Client: A valine on a helix of the target sits amid the site this nanobody covers. The target is a YgjP-like metallopeptidase domain-containing protein from Hyphomicrobiales.

Target sequence: MRGRCGGNVAPVAAMLFRRQDPKPPAQRAAEWIELLLDDGPLRVAVRRNPQARRLTLRVRAAARDVTLTAPPHVPLAFARDFVQRHREWVRVRLVRLPEKVLFEPGALIPLHGTPHRIVHCPQARGTVWVAPDGDGQPALHVAGEAPHLARRVQDYLKREARQALTTAVRHYAGALKVEVGRITLRDTASRWGSCSAQGDLSFSWRLVMAPRFVLDYLAAHEVAHRLEMNHGPRFWRLVEQVCPNRREAEAWLRRHGSDLHRYGGD

Starting nanobody: QLQLVESGGGLVQAGGSMRLSCAASRNFFDYMTGWHRQAPGKQRELVAKIFAGSTLYADSVKGRFTISRDNTKNTVYLQMNSLKVEDTAVYYCAAFPLERGRTYWGQGTQVTVSS

This is the structural model for those sequences.
Amino acid sequence: MRGRCGGNVAPVAAMLFRRQDPKPPAQRAAEWIELLLDDGPLRVAVRRNPQARRLTLRVRAAARDVTLTAPPHVPLAFARDFVQRHREWVRVRLVRLPEKVLFEPGALIPLHGTPHRIVHCPQARGTVWVAPDGDGQPALHVAGEAPHLARRVQDYLKREARQALTTAVRHYAGALKVEVGRITLRDTASRWGSCSAQGDLSFSWRLVMAPRFVLDYLAAHEVAHRLEMNHGPRFWRLVEQVCPNRREAEAWLRRHGSDLHRYGGD
Amino acid sequence: QLQLVESGGGLVQAGGSMRLSCAASRNFFDYMTGWHRQAPGKQRELVAKIFAGSTLYADSVKGRFTISRDNTKNTVYLQMNSLKVEDTAVYYCAAFPLERGRTYWGQGTQVTVSS
């Protein structure tokens, strides 16, 4: 925005946080290593990072895959030897990953942090609703034919996520006196939300399964990017000004956030 | 693409033994494999899983159940000993990708343990 008196190049900082959402590194020819295990090969994705000074091996719980971060100039053969030497570590970490939870009758699915049992009600009217089960416990009731149950549960969760995030975003946009654009729901493994230079917000729909204060914090966090794109002291002062339980929400996400990816189908 | 077929379920008296088999339609070297079970009205729960010689068992079955895998037959086994009435459930074979991809499930086999 050259030539505007209130204008600045601050939108450049917003672009840094969008970080090429539509153009992830996976758009380039993927670089990978074959890790040889007793059962056969396992693909390990290689991510080159100019700022990395060492090889770092990760088992990512949300994506349920194995990645290696490497300095740009490390030969692939050296990286392969490194990964192969750590095959037992990979093996143990993969076996210990939490189980996926299908959307099916009897499953326990968190809604706003509270477990709800899925109850199939084929004769009932409606599609999906929350009510106690026969034992008085929180339940998600699903009408209709069994083959549609999983989709109906996911559609309900997405609808609830949109409603909750829209409400929270409107609150924080008002509190911070900023305009926001469209709200888009996504299912990304790497981040919970983003804010574009235009003020368009993106959130994981899985946030509806987290406690309300966590979802609320994510809304505040992304709205605050309308004023500060970097996670410096000024940004955090803005967030804490309007969302005082920020640190508790961050701690919850560190401890439990990856578990939210357990729920639903592929 | 990957199909899993369980067999070996049935009726057994408490204290007895039973072996479940899960035949895969092709090699599954790049999958973690295991067994889950679901009693009526309950959440499906992990029983055992195996990957590259490493195993994990639910606490309720440790010492009684043994998972094994024969890659030459593309088959996963669950040996169940000292069976209890609470082991009654539908048992499902599963194959979990170690990279991006879908999880595959069998149709399930009923195991009923009578007192």

How should I read the comparisons?

Consultant: Every structure and outcome here is computed, so better and worse reflect predictions, with no affinity measured. Each round is compared with the template, the best design so far. Numbering runs sequentially along each chain, without an antibody scheme, making that valine target Val95.

Client: What does tryptophan in place of Leu56, in the binder's CDR2, do?

Consultant: It comes out far behind in the prediction. Leucine rests against target Val95, whereas the variant has no reliable placement. The indole may be too bulky for that spot.

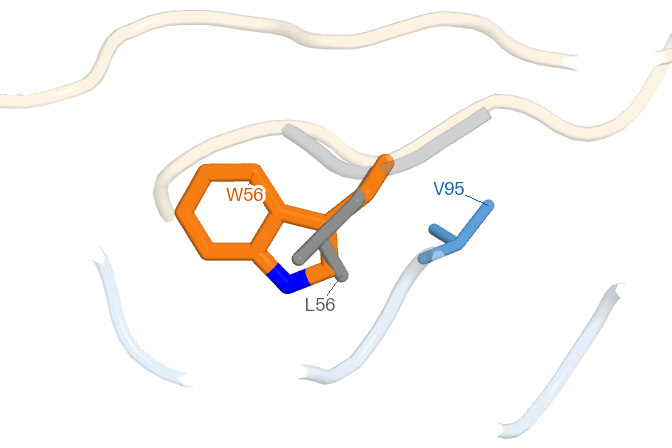
Tryptophan in place of Leu56, overlaid on the template's pose near target Val95, with the old side chain gray, the new orange and the target blue. Only one of the repeated predictions is pictured each time, with dashes for its possible hydrogen bonds; the text follows the consensus of the predictions, so the two can differ.

Client: How about leucine in place of Lys49 in CDR2, with tryptophan in place of the binder's Glu99 in CDR3?

Consultant: The calculation strongly disfavors the pair. Lys49 forms a salt bridge with target Glu99 and hydrogen bonds to the backbone of target Val95 and Leu97, while binder Glu99 pairs with target Arg43. Losing both charges may be why no convincing complex emerges, but this round cannot divide the blame.

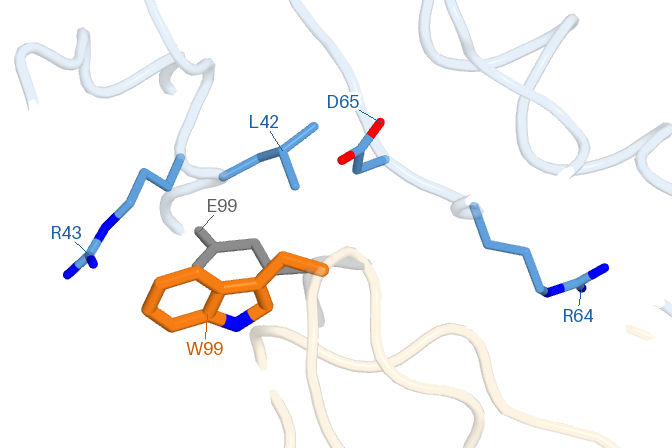
Tryptophan in place of binder Glu99, overlaid on the template's pose near target Leu42, Arg43, Arg64 and Asp65.

Client: And tyrosine in place of Lys49, with valine in place of Leu98 in CDR3?

Consultant: That variant is predicted to bind far worse, and its position is uncertain. Tyrosine cannot reproduce lysine's salt bridge, and valine may fall short of target Leu42, which Leu98 touches. The starting design remains the template.

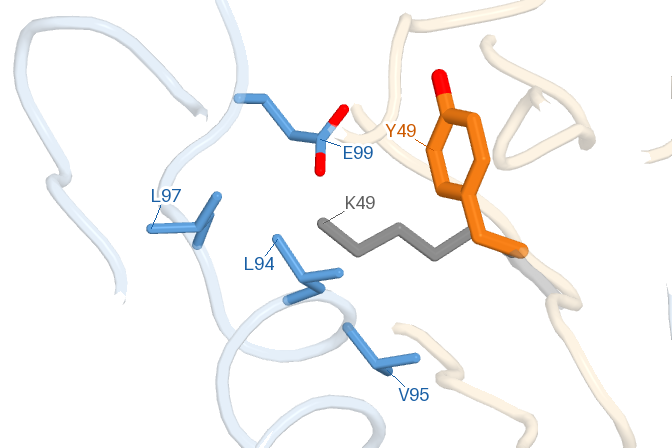
Tyrosine in place of Lys49, overlaid on the template's pose near target Val95, Leu97 and Glu99.

Client: What about asparagine in place of Asp30 in CDR1, with aspartate in place of binder Glu99?

Consultant: Together they are expected to help greatly, and both enter the template. Asp30 has no stable contact, but Asn30 hydrogen bonds to the backbone of target Asp39 and Pro41. Removing a negative charge beside that acidic loop plausibly eases the approach. The shorter Asp99 gives up the bridge to target Arg43 and only grazes target Arg64. Neither replacement is tested alone.

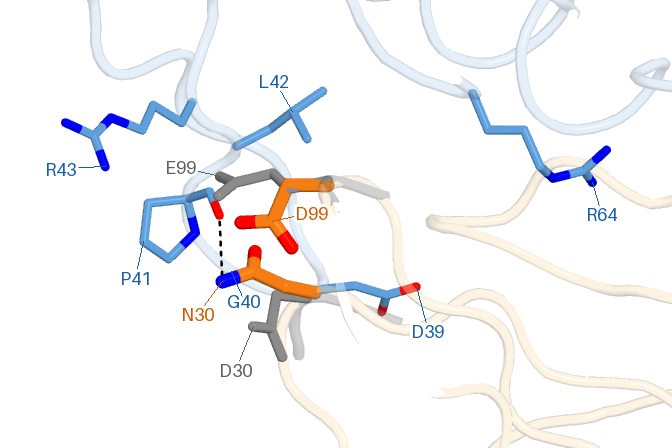
Asparagine in place of Asp30 and aspartate in place of binder Glu99, with target Asp39, Pro41, Arg43 and Arg64.

Client: Next, tyrosine in place of Leu98 and proline in place of Thr103, both in CDR3?

Consultant: These are expected to reduce affinity sharply, and no dependable pose results. In the template, Leu98 meets target Leu42, and Thr103 hydrogen bonds to target Asp266. Tyrosine may crowd its neighbors, while proline lacks both threonine's hydroxyl and its backbone donor.

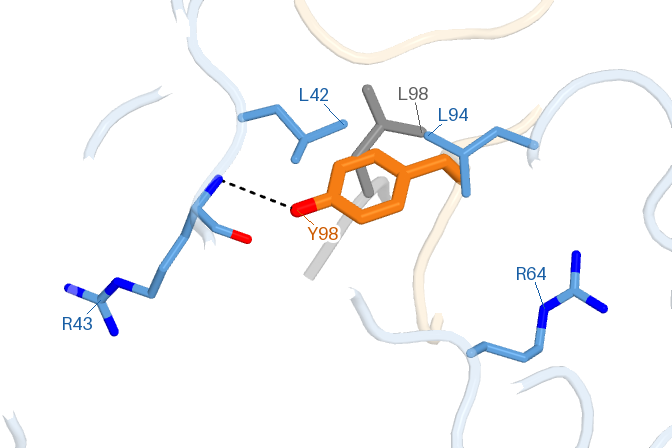
Tyrosine in place of Leu98, with target Leu42, Arg43, Arg64 and Leu94.

Client: Suppose CDR1 takes leucine in place of Phe29 and isoleucine in place of Met32, alongside glutamine in place of Asp99?

Consultant: This set comes out ahead in the prediction and becomes the template. Gln99 hydrogen bonds to the backbone of target Arg43 and Arg64 and lies against target Asp65, where a neutral amide may suit better than an acid. Leu29 keeps target Gly40 but loses target Asp39; Ile32 keeps target Val95 but loses target Leu94, which binder Phe51 now touches. Some framework contacts disappear, and the credit belongs to the set as a whole.

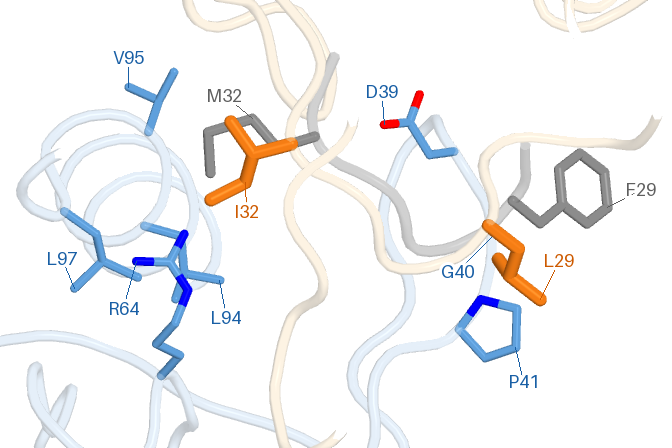
Leucine in place of Phe29 and isoleucine in place of Met32, with target Asp39, Gly40, Leu94 and Val95.

Client: Then tyrosine in place of Ile32, glutamate in place of Gln99 and glutamate in place of Thr103?

Consultant: They are heavily disfavored by the calculation, which cannot place the binder with confidence. Tyrosine may be too large where Ile32 meets target Val95. The glutamates could be repelled by target Asp65 and Asp266, which neighbor Gln99 and Thr103 respectively.

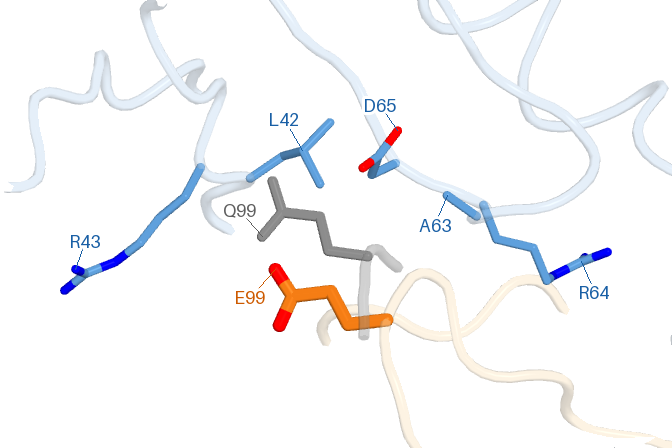
Glutamate in place of Gln99, with target Arg43, Arg64 and Asp65.

Client: What follows from phenylalanine in place of Leu98, glycine in place of Arg102 and glutamine in place of Thr103?

Consultant: This CDR3 is predicted to bind much worse. Phe98 keeps target Leu42 and Leu94 and reaches further residues, and Gln103 hydrogen bonds to the backbone of target Lys100. However, Gly102 loses arginine's faint contact with target Asp266, and binder Gln99 lets go of target Arg64 and Asp65. The ring may displace its neighbor, or glycine may loosen the loop; the contacts leave the cause open.

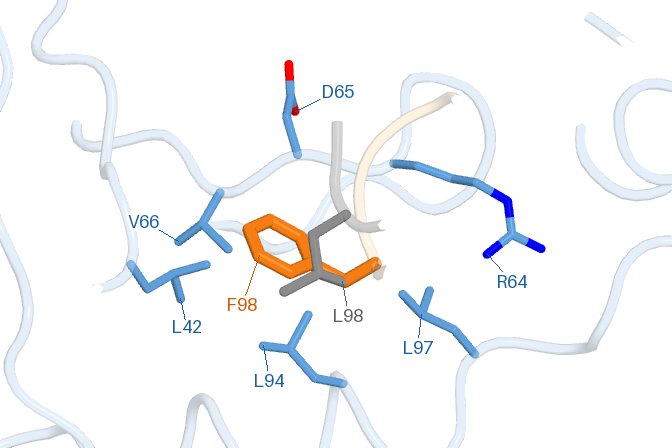
Phenylalanine in place of Leu98, with target Leu42, Arg64, Asp65, Val66, Leu94 and Leu97.

Client: And simply glycine in place of Ser54, in CDR2?

Consultant: It is expected to hurt, so serine stays. Ser54 sits against target Arg91 and Val95, which glycine scarcely reaches. Even this small side chain seems to supply useful packing along the helix.

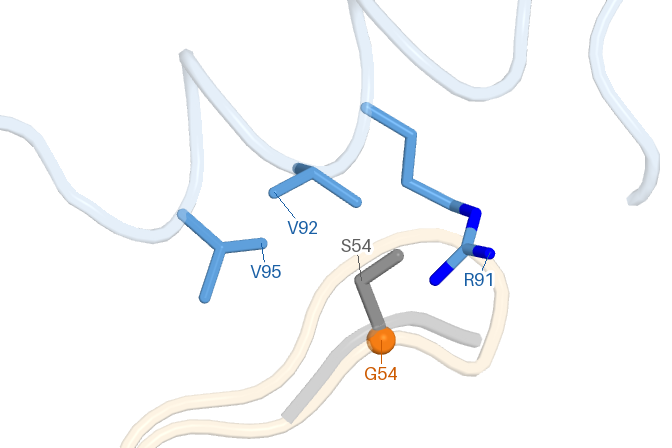
Glycine in place of Ser54, with target Arg91, Val92 and Val95.

Client: How does aspartate in place of Phe96, in CDR3, fare?

Consultant: It is expected to enhance affinity and joins the template. Phenylalanine leans on target Lys100, whereas aspartate forms salt bridges with target Arg64 and Lys100. As the only replacement it earns the credit, probably because its charge complements those basic neighbors.

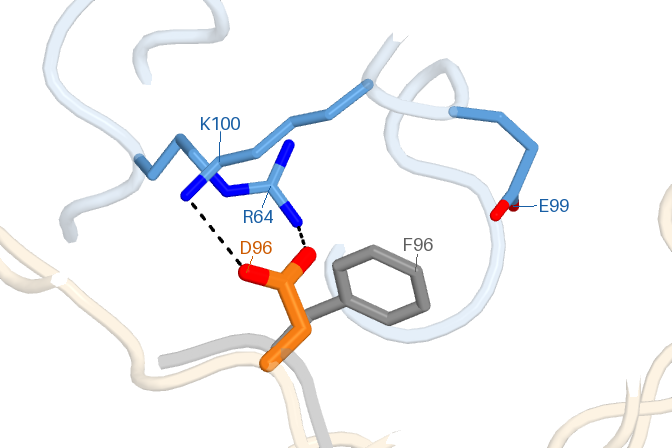
Aspartate in place of Phe96, with target Arg64, Glu99 and Lys100.

Client: In CDR2, what about lysine in place of Phe51 and phenylalanine in place of Thr55?

Consultant: The prediction puts them far behind. Phe51 covers target Leu37, Arg91, Leu94 and Val95; lysine keeps only the valine and bridges to target Glu99 as the binder shifts. Binder His36 and Leu46 lose that glutamate. Thr55 brushes target Val95, while Phe55 finds no lasting partner. Lost hydrophobic packing is a likely cause, though not isolated.

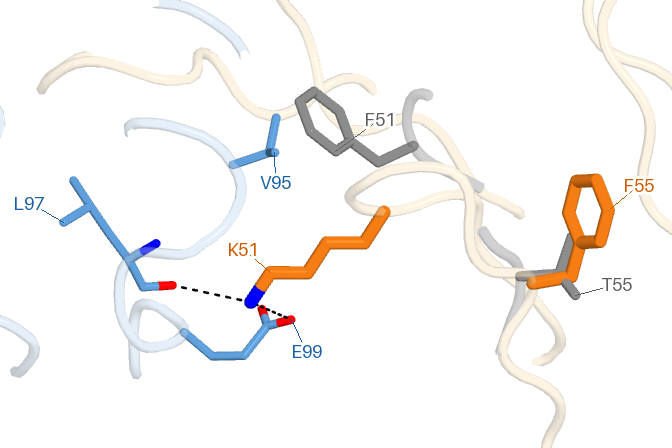
Lysine in place of Phe51 and phenylalanine in place of Thr55, with the template overlaid on the new pose near target Val95, Leu97 and Glu99.

Client: Aspartate in place of Ala52, isoleucine in place of Thr55 and glutamate in place of Asp96?

Consultant: Much worse binding is predicted, with no trustworthy pose. Ala52 nestles against target Leu37 and Arg91, and its backbone bonds to target Asp39 and Arg91, so an acid there may be crowded and repelled. Glu96 keeps its charge but could misalign the salt bridges. The slight contact at binder position 55 explains little.

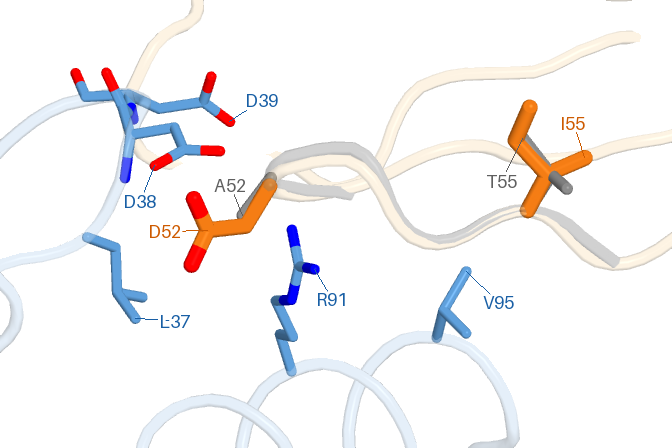
Aspartate in place of Ala52 and isoleucine in place of Thr55, overlaid on the template's pose near target Leu37, Asp39, Arg91 and Val95.

Client: What of glycine in place of Ser54, asparagine in place of Asp96 and tyrosine in place of Arg100 in CDR3?

Consultant: This round is expected to hurt badly. Gly54 again barely reaches the helix, neutral Asn96 loses the bridges to target Arg64 and Lys100, and Tyr100 drops a glancing contact with target Ala63. The setback exceeds that of glycine alone on the earlier template, which fits a role for the lost negative charge.

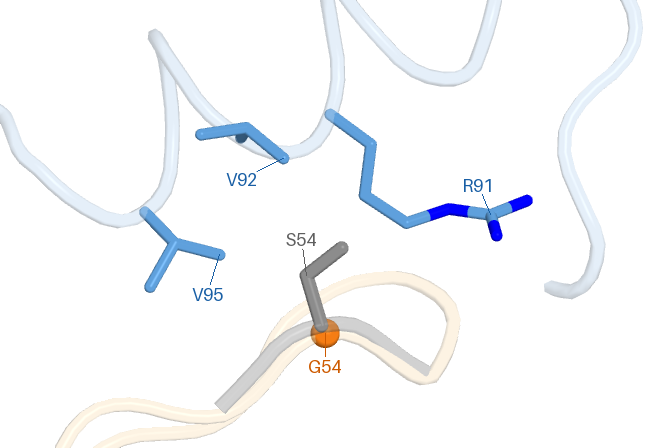
Glycine in place of Ser54, beside target Arg91, Val92 and Val95.

Client: And leucine in place of Lys49 by itself?

Consultant: A large reduction in affinity is expected, and the binder finds no settled position. Leucine can neither pair with target Glu99 nor donate side-chain hydrogen bonds to the backbone of target Val95 and Leu97. With nothing else changed, lysine's charged tip looks important.

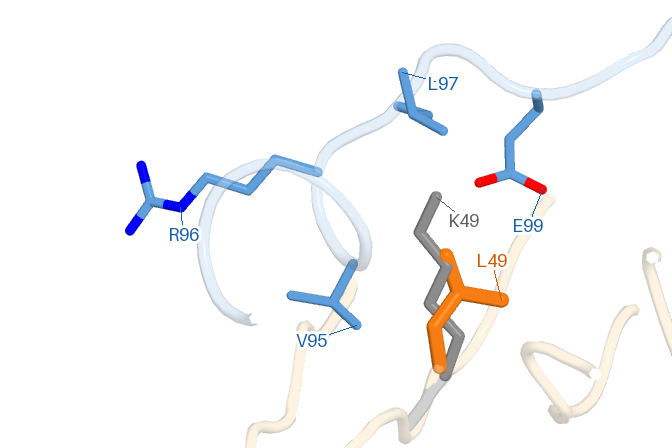
Leucine in place of Lys49, overlaid on the template's pose near target Val95, Leu97 and Glu99.

Client: How about arginine in place of Phe51, proline in place of Ala52 and aspartate in place of Thr55?

Consultant: The calculation strongly disfavors them, and the binder sits differently. Arg51, like lysine before, trades broad packing for a bridge to target Glu99. Pro52 touches target Val95 without alanine's backbone hydrogen bonds, and Asp55 makes no steady contact. The new bridge apparently cannot compensate.

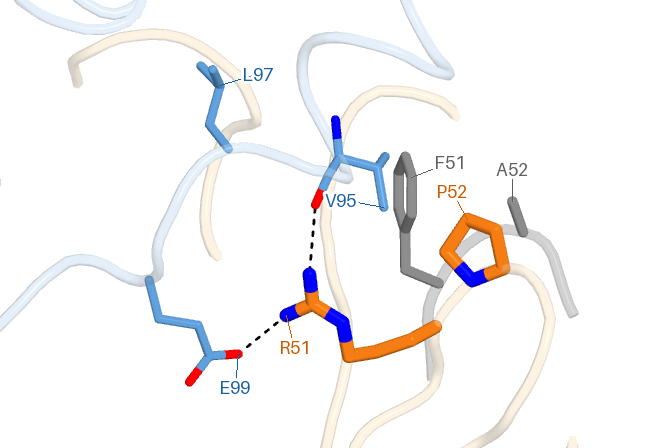
Arginine in place of Phe51 and proline in place of Ala52, with the template overlaid on the new pose near target Val95, Leu97 and Glu99.

Client: Which design stands best overall?

Consultant: The template carrying Leu29, Asn30, Ile32, Asp96 and Gln99. It is predicted to bind far better than the start, with a confidently modelled interface.

Its sequence: QLQLVESGGGLVQAGGSMRLSCAASRNFLNYITGWHRQAPGKQRELVAKIFAGSTLYADSVKGRFTISRDNTKNTVYLQMNSLKVEDTAVYYCAADPLQRGRTYWGQGTQVTVSS

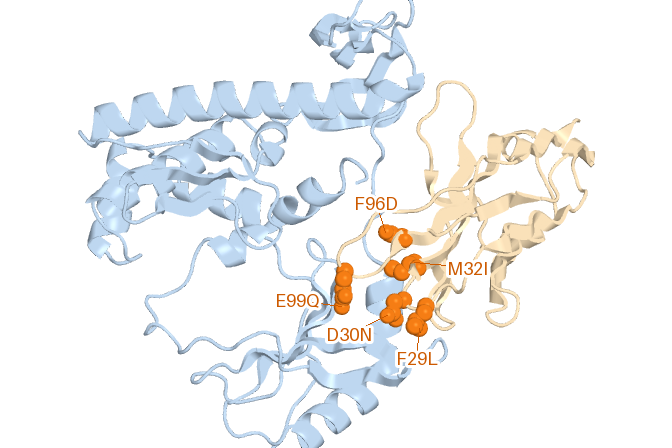
The final complex, with the target pale blue, the binder pale orange and side chains that differ from the start as orange spheres.

Client: So what does this target want from a binder?

Consultant: The predictions favor a CDR2 with Lys49 facing target Glu99, aromatic Phe51 over the hydrophobic patch around target Val95, small Ala52 and Ser54 against the helix, and leucine rather than tryptophan at position 56. In CDR3 they favor Asp96 between target Arg64 and Lys100, moderately sized Leu98 on target Leu42 and Leu94, and neutral Gln99 beside target Asp65. In CDR1, neutral Asn30 appears to suit the acidic target loop.

The evidence is cleanest at binder positions 49, 54, 56 and 96, each changed alone; the rest comes from combinations. The predictions argue against removing the charges at binder positions 49 and 96, placing large aromatics at 32, 56 or 98, putting a positive charge at 51 or glycine at 54, and setting acids beside the target's aspartates.